Researcher: The target is 2-keto-4-pentenoate hydratase from Sphingomonadales, with this sequence: MISSISLALVRARKAAAALDGFPGDLPETLEDAYDVQAKSRHAWADRVGGWKVGGVPPAFLSRFDERRLAGPIFAKNIYSAIWNEATSMPVYPGFAAIEGELIFCLGDNEDEDTLHVGVEIATSPLPAINDMGPIAVICDFGNNGGLIVGPEIKDWRSYKPNFFEVVTEIEGKIVGKTEMRDFGEDALLALAFMRDHAKRQGIDLPAGTYISTGAITGVHETVAGAQSVVRFGPLGNLRIQLFPAQPLP

The starting nanobody, numbered sequentially along its chain, is: QVQLVESGGGLVQAGGSLRLSCAASERIDSFYTMGWFRQAPGKEREFVAAIRLRGDATDYADSVKGRFTISRDNNKNTISLQMNSLKPEDTAVYYCAASNSSGWGVSYEEFLHWGQGTQVTVSS

This is the structural model for those sequences.
């Protein structure tokens, strides 16, 4: 069961192909879902350069002693961007979305962690992946297909803006808008989750690892060919151009 | 411009029931999630209930679970909130909201479109 689910998900990503539905029975526990993710991670021909952290719905909180989920971000899918740079990112034909986020880059010590603006590219061969719920999301690399790491927020621990609004636009249309009142606090909770999760799972988080801390304005579905902008208050903008993923050799 | 209009608020005795309705100016299946929030005087706006509009998955705040039911009617272009076993602490302005996020976030910040609100008052 775990092996057949893992194989089907990895094959679909390698083929850049959509799946009609989840490939087998959904695992009943978070533990089994993470076993699928681990098997797929070890089969994927790239190193892990980062981790995404996402929330779970309220309906699942009573079933699990966890408020968040994690998934790997593979190094070849991580891009650095400067302000107003358009970054081209591939998406699978199943599911595609963009998410404006705060991103840690881990240092040798916790006081050396840096914080960046950025964009997660959420994509999966499963068109209904979010409707299937957190178990399906965990099974397919946390619904991650890439990360755009933008400029560092200098002295982020002392950065206290009076007003900080994040706006997501797809094809010139505002799809999300959020005022961040407690800048960085939710991101720190996501980082704490990821460090604890890594310890429990036996995962290394060496210096240079990126931790994407969750969507600020939400998960905004879109399509290959779309052009998008995420505006990070007074700091600047990141631009995204999506294109169809190609099969891997 | 999306418009959301709530109705059905009012005064009710503790233990009673009310049904709220929210009419949308667009087809509701053009959104990913719709829901209800509430705000008592001097308090933050808090999540009450949400429904995912591609399917029928629902989420509820713990304080209302088992007492409140969210539903939708695509033909009438509405969502509704059936509120049973009402308590004085349910007294608030209730807001309808809609999101272009397909994620599971139910925090206030993830909803882009808001109604004007309808007052619900539960007397002891």
């Amino acid at each position: 069961m775990i092996s057949s689910i893992s194989l089907a998900l990895v094959r679909a990503r390698k083929a850049a192909a959509a799946l009609d539905g989840f490939p087998g029975d959904l695992p009943e526990t978070l533990e089994d879902a993470y076993d699928v993710q681990a098997k797929s991670r070890h089969a994927w021909a790239d190193r892990v350069g980062g981790w995404k952290v996402g929330g779970v719905p309220p309906a699942f909180l009573s079933r699990f002693d966890e408020r968040r989920l994690a998934g790997p971000i593979f190094a070849k899918n991580i891009y650095s961007a400067i302000w107003n740079e358009a970054t081209s990112m591939p998406v699978y034909p199943g599911f595609a979305a963009i998410e404006g986020e705060l991103i840690f880059c881990l240092g040798d010590n916790e006081d050396e962690d840096t914080l960046h603006v950025g964009v997660e590219i959420a994509t999966s061969p499963l068109p209904a992946i979010n409707d299937m719920g957190p178990i399906a999301v965990i099974c397919d690399f946390g619904n991650n297909g890439g990360l755009i790491v933008g400029p560092e927020i200098k002295d982020w621990r002392s950065y206290k803006p009076n007003f900080f609004e994040v706006v997501t636009e797809i094809e010139g249309k505002i799809v999300g808008k959020t005022e961040m009142r407690d800048f960085g606090e939710d991101a720190l909770l996501a980082l704490a989750f990821m460090r604890d999760h890594a310890k429990r799972q036996g995962i290394d988080l060496p210096a240079g690892t990126y931790i994407s801390t969750g969507a600020i304005t939400g998960v905004h579905e879109t399509v290959a060919g779309a052009q998008s902008v995420v505006r990070f208050g007074p700091l600047g903008n990141l631009r995204i151009q999506l294109f169809p993923a190609q099969p891997l050799p | 411009q999306v418009q959301l209009v709530e109705s059905g608020g009012g005064l009710v005795q503790a233990g009673g029931s009310l049904r709220l309705s929210c009419a949308a100016s667009e087809r509701i299946d053009s959104f990913y999630t719709m829901g209800w929030f509430r705000q008592a005087p001097g308090k933050e706006r808090e999540f009450v209930a949400a429904i995912r509009l591609r399917g029928d998955a629902t989420d509820y705040a713990d304080s209302v679970k088992g007492r409140f039911t969210i539903s939708r009617d695509n033909n009438k272009n509405t969502i509704s909130l059936q509120m049973n076993s009402l308590k004085p602490e349910d007294t608030a302005v209730y807001y309808c909201a809609a999101s272009n996020s397909s994620g599971w976030g139910v925090s206030y910040e993830e909803f882009l479109h808001w109604g004007q609100g309808t007052q619900v008052t539960v007397s002891s």

Modeller: All structures and binding effects here are predicted, not measured.

Researcher: What does p.Gly55Val do in the binder's CDR2?

Modeller: Predicted binding is stronger, so this becomes the running best. Glycine made no steady contact, whereas valine rests against target Asp131. Binder Arg54 also settles against that aspartate, although binder Arg52 loses its salt bridge to it. The added packing probably outweighs that loss.

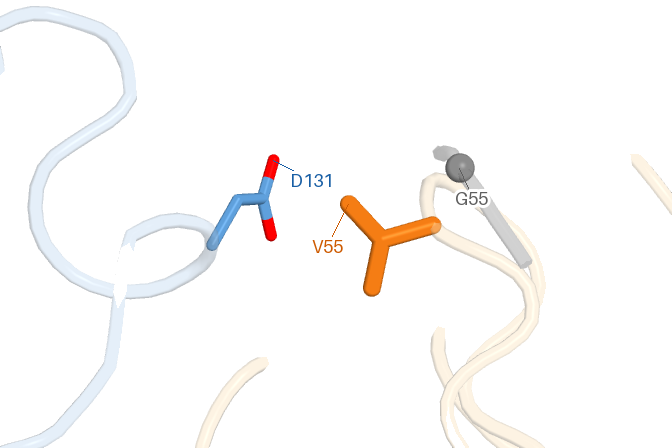
The p.Gly55Val change beside target Asp131, with the old side chain gray, the new one orange and target residues blue. In every panel, a dashed line is a polar contact in that particular model; the text follows the consensus of the predictions, so the two can differ.

Researcher: And p.Ser102Asp, in CDR3?

Modeller: That design is predicted to bind far more weakly. Serine shares a backbone hydrogen bond with target Val219 and a hydrogen bond with target Glu221. Aspartate yields no reliable binding pose, plausibly because it brings a negative charge next to that glutamate.

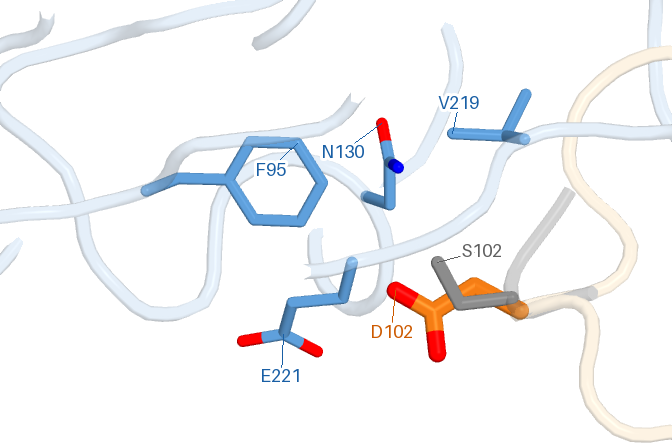
The p.Ser102Asp change with target Phe95, Asn130, Val219 and Glu221.

Researcher: What about p.Trp104Tyr, also in CDR3?

Modeller: It is expected to reduce affinity sharply. Tryptophan nestles among target Val56, Pro57, Leu69, Asn130, Gly133, Pro134 and Val137, and hydrogen-bonds to the Asn130 backbone. Tyrosine instead meets target Ala215 and Val219, and the pose shifts. Its smaller ring apparently cannot fill the same, largely nonpolar pocket.

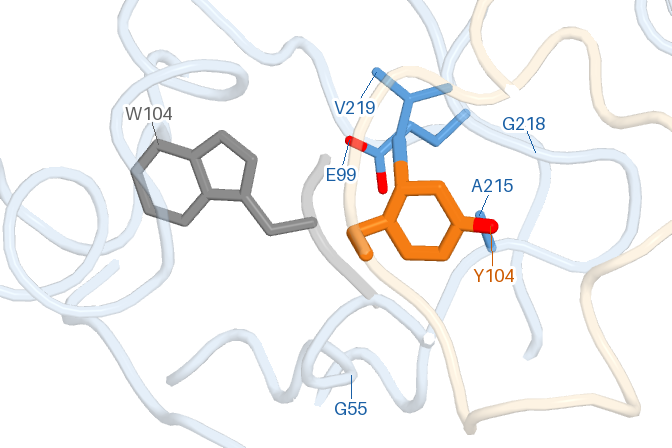
The p.Trp104Tyr change near target Ala215 and Val219, with the old binder laid onto the new pose.

Researcher: How does p.Trp104Gln compare with the running best?

Modeller: The predicted effect is strongly negative, and the binder cannot be placed with confidence. Glutamine can donate a hydrogen bond, but presumably lacks the broad nonpolar surface that tryptophan offers.

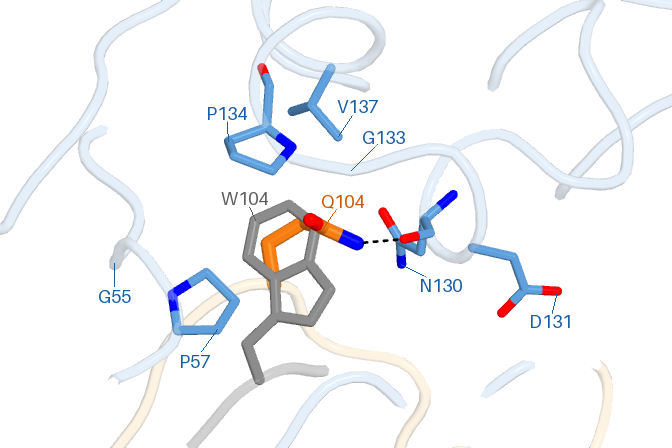
The p.Trp104Gln change with target Pro57, Asn130, Pro134 and Val137.

Researcher: Earlier in CDR3, what does p.Asn100Ile do?

Modeller: Predicted binding is much weaker. Asparagine lies against target Val175 and makes a backbone hydrogen bond to target His220. With isoleucine, no dependable pose emerges. Branching so close to the backbone may disturb the loop.

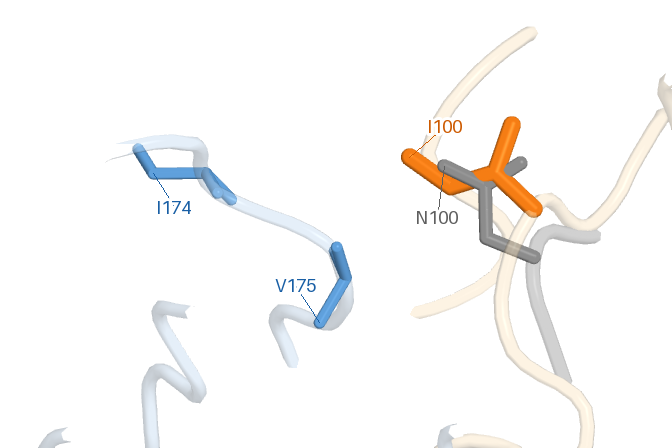
The p.Asn100Ile change laid onto the earlier pose, beside target Ile174 and Val175.

Researcher: Further along that loop, what about p.Glu109Arg?

Modeller: This is expected to enhance affinity and joins Val55 in the running best. Arginine keeps glutamate's packing and backbone hydrogen bond with target Thr178, and adds a hydrogen bond to the backbone of target Glu179. Its reach may help, despite the like charge of nearby target Arg181.

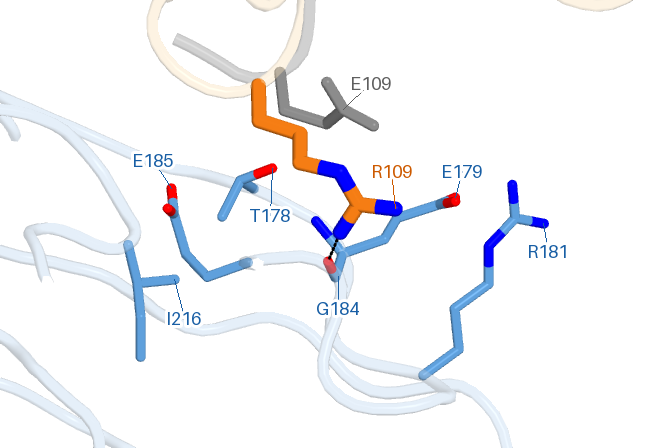
The p.Glu109Arg change with target Thr178, Glu179 and Arg181.

Researcher: Next door, what does p.Glu110Asp do?

Modeller: Predicted binding is about the same, so the running best keeps glutamate. That residue leans on target Gly218, while the shorter aspartate only grazes target Thr217. Glutamate's contact seems to contribute little.

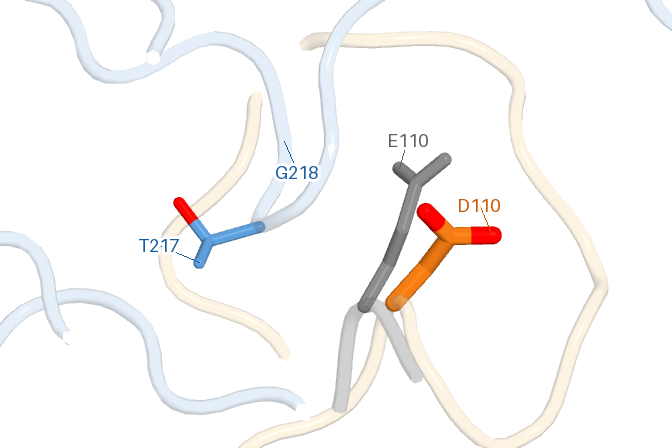
The p.Glu110Asp change with target Thr217 and Gly218.

Researcher: And p.Glu110Thr?

Modeller: It is expected to hurt badly. Threonine touches target Thr217 as well as Gly218, but binder Asn100 loses its hold on target Val175 and His220. Gains elsewhere, including a restored salt bridge from binder Arg52 to target Asp131, do not compensate. The branched side chain may unsettle CDR3.

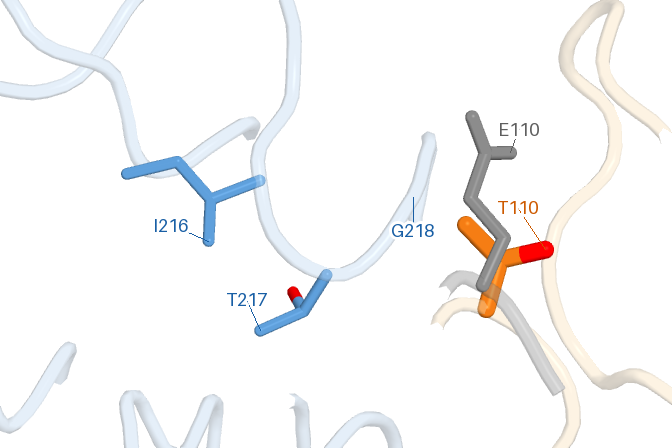
The p.Glu110Thr change with target Ile216, Thr217 and Gly218.

Researcher: What happens with p.Asn100Glu?

Modeller: The predicted effect is neutral, and the change is not kept. Glutamate preserves the contacts with target Val175 and His220 and adds a salt bridge to target Lys173. Such a bridge may barely repay the cost of taking both charges partly out of water.

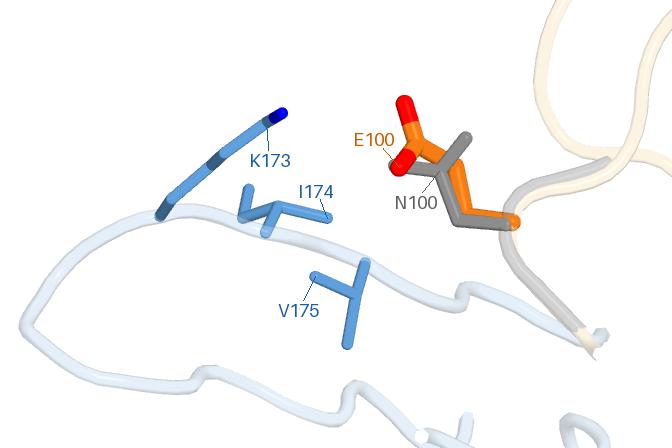
The p.Asn100Glu change with target Lys173, Ile174 and Val175.

Researcher: What about p.Asn100Tyr + p.Glu110Tyr?

Modeller: The pair is predicted to bind more tightly, and both enter the running best. Binder Tyr100 keeps the backbone bond to target His220 and lies against target Lys173 as well as Val175. Binder Tyr110 spreads beyond target Gly218 to Ile216 and Thr217, and hydrogen-bonds to the backbone of target Ala215. Both rings cover more surface, but neither can be credited separately.

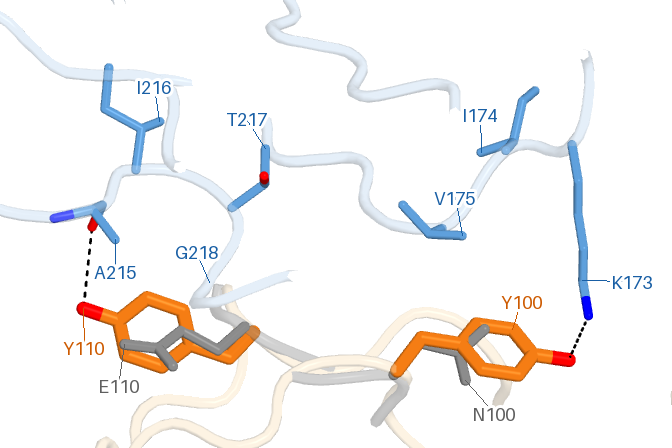
The p.Asn100Tyr + p.Glu110Tyr changes with target Lys173 to Val175 and Ala215 to Gly218.

Researcher: How does p.Arg109Tyr + p.Tyr110Asn fare?

Modeller: Predicted binding is far weaker, with no trustworthy pose. The changes replace both the arginine on target Thr178 and the ring along target Ala215 to Gly218. Asparagine is probably too small to cover that stretch, though this design alone cannot divide the blame.

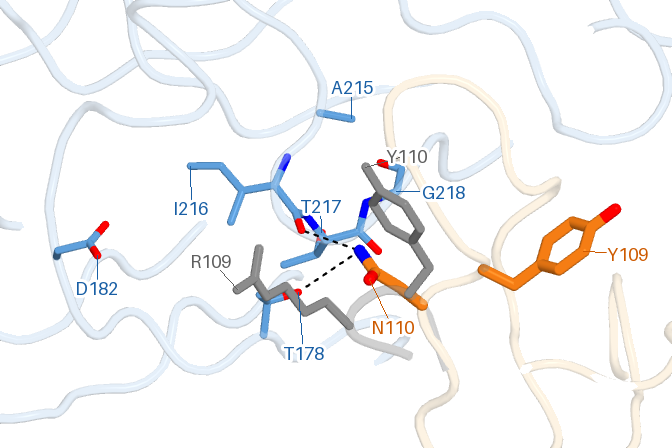
The p.Arg109Tyr + p.Tyr110Asn changes with target Thr178 and Ala215 to Gly218.

Researcher: And p.Ser102Tyr + p.Trp104Met?

Modeller: Together they are expected to reduce affinity greatly. Binder Tyr102 keeps the backbone bond to target Val219 but trades target Glu221 for Asn130 and Asp131, while binder Arg54 loses its contacts with Asp131. Binder Met104 retains part of the pocket, but gives up target Val56, Pro57, Leu69 and the hydrogen bond to Asn130. Either change could be responsible.

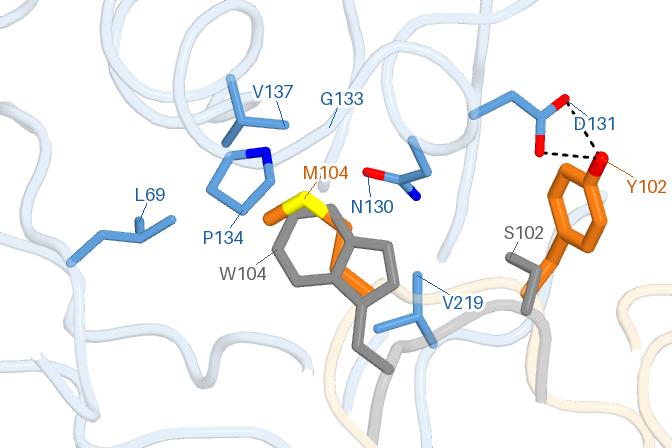
The p.Ser102Tyr + p.Trp104Met changes with target Leu69, Asn130, Asp131, Pro134 and Val219.

Researcher: Near the end of CDR3, what does p.Leu112Asp do?

Modeller: The predicted effect is severely negative. Leucine lies along the target strand from Ile174 to Lys177, and aspartate leaves the pose uncertain. A short, charged side chain likely suits this surface poorly, even with a lysine nearby.

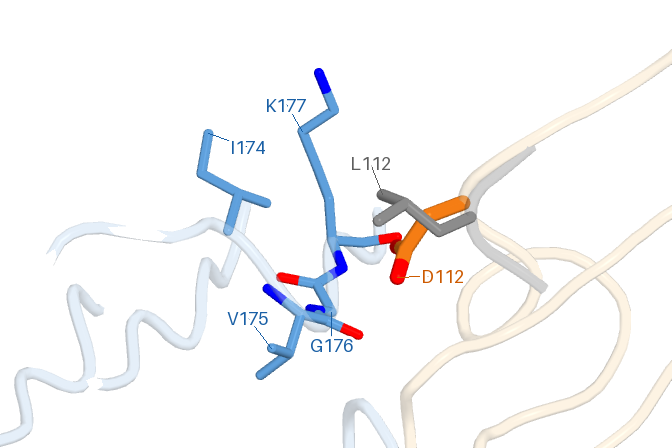
The p.Leu112Asp change laid onto the earlier pose, beside target Ile174 to Lys177.

Researcher: What about p.Asp59Glu + p.Arg109Gly, spanning CDR2 and CDR3?

Modeller: This design is predicted to bind more weakly. Binder Glu59 touches target Pro58, as aspartate did. Binder Gly109 keeps the backbone bond to target Thr178 but no longer packs against it, and binder Arg54 and Val106 also lose packing. The missing arginine side chain is a plausible cause, though not an isolated one.

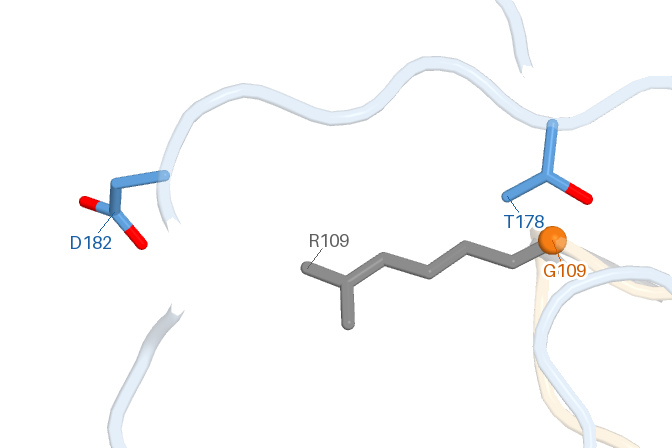
The p.Arg109Gly change with target Thr178 and Asp182.

Researcher: What does p.Val106Ala do in CDR3?

Modeller: It is expected to hurt. Alanine still touches target Pro58, but binder Trp104 loses target Leu69, and binder Arg54 stops packing against target Asp131. Valine's bulk may help seat the loop that carries the tryptophan.

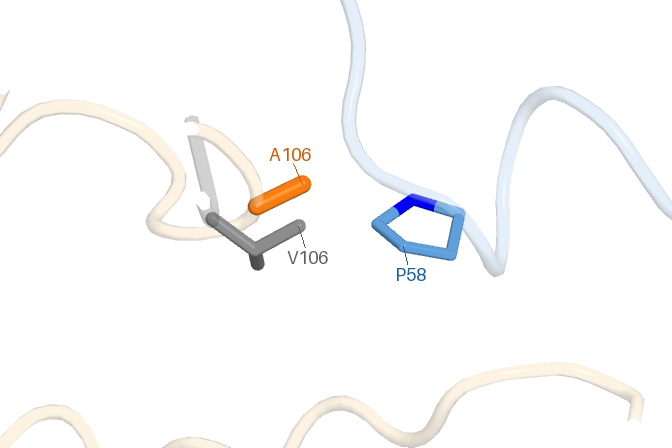
The p.Val106Ala change beside target Pro58.

Researcher: And p.Arg109Glu + p.Tyr110Gly?

Modeller: Predicted binding is much weaker, and no convincing pose forms. Earlier designs accommodated Glu109 against target Thr178, so suspicion falls on glycine, which removes the ring along target Ala215 to Gly218 and may loosen the loop. That remains an inference.

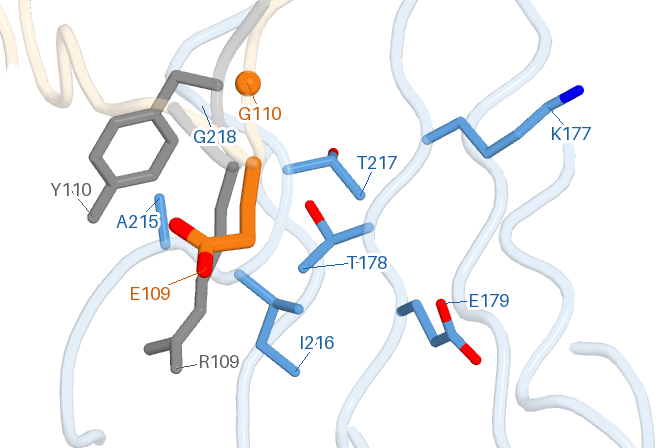
The p.Arg109Glu + p.Tyr110Gly changes with target Lys177 to Glu179 and Ala215 to Gly218.

Researcher: What does p.Arg109Tyr do alone?

Modeller: It is expected to reduce affinity. Tyrosine keeps both the packing and the backbone bond with target Thr178, so local contacts do not explain the drop, though binder Arg54 loses packing on target Asp131. The loss is smaller than with p.Arg109Tyr + p.Tyr110Asn, suggesting that replacing Tyr110 added to the damage there.

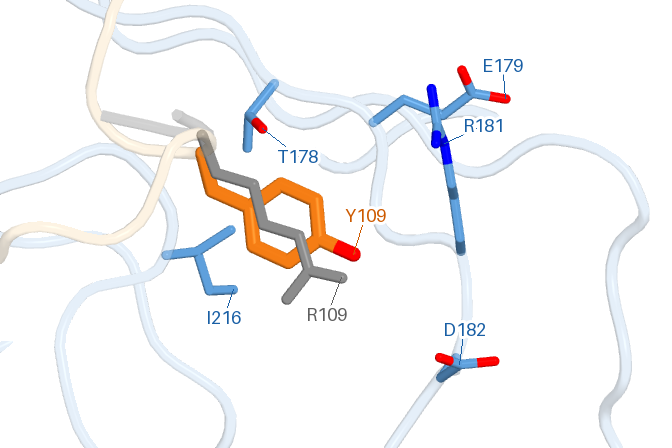
The p.Arg109Tyr change with target Thr178, Glu179 and Arg181.

Researcher: Which design is best overall?

Modeller: The one carrying p.Gly55Val + p.Asn100Tyr + p.Glu109Arg + p.Glu110Tyr. It has a confidently modelled interface and is predicted to bind far more tightly than the starting nanobody. Its sequence is: QVQLVESGGGLVQAGGSLRLSCAASERIDSFYTMGWFRQAPGKEREFVAAIRLRVDATDYADSVKGRFTISRDNNKNTISLQMNSLKPEDTAVYYCAASYSSGWGVSYRYFLHWGQGTQVTVSS

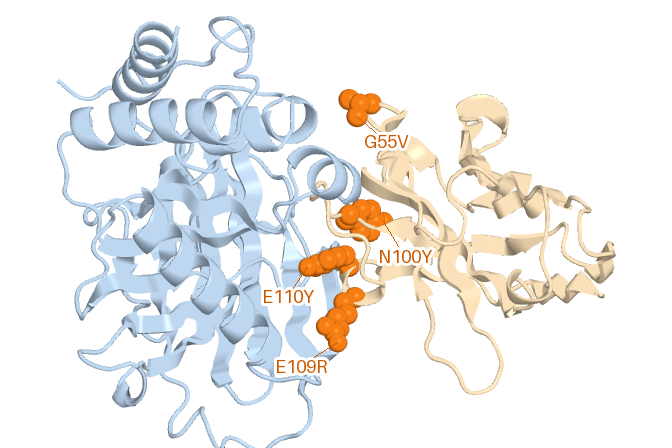
The whole final complex, with the target pale blue, the binder pale orange and side chains that differ from the start as orange spheres.

Researcher: What does this target want from a binder?

Modeller: The predictions favor an interface carried mainly by CDR3. Binder Trp104 fills the pocket around target Leu69 and Pro134, apparently supported by Val106, while a small, neutral Ser102 bonds to target Val219 and Glu221. Along the target strand from Lys173 to Thr178, they favor a nonpolar Leu112, a long Arg109 and Tyr100, the last paired with Tyr110 over target Ala215 to Gly218. In CDR2, binder Val55 and Arg54 cover target Asp131.

They disfavor smaller side chains at binder positions 104 and 106, aspartate at 102 or 112, isoleucine at 100, threonine at 110 and tyrosine at 109. A new salt bridge or extra local contact is not enough by itself, especially if the rest of the loop loses its hold.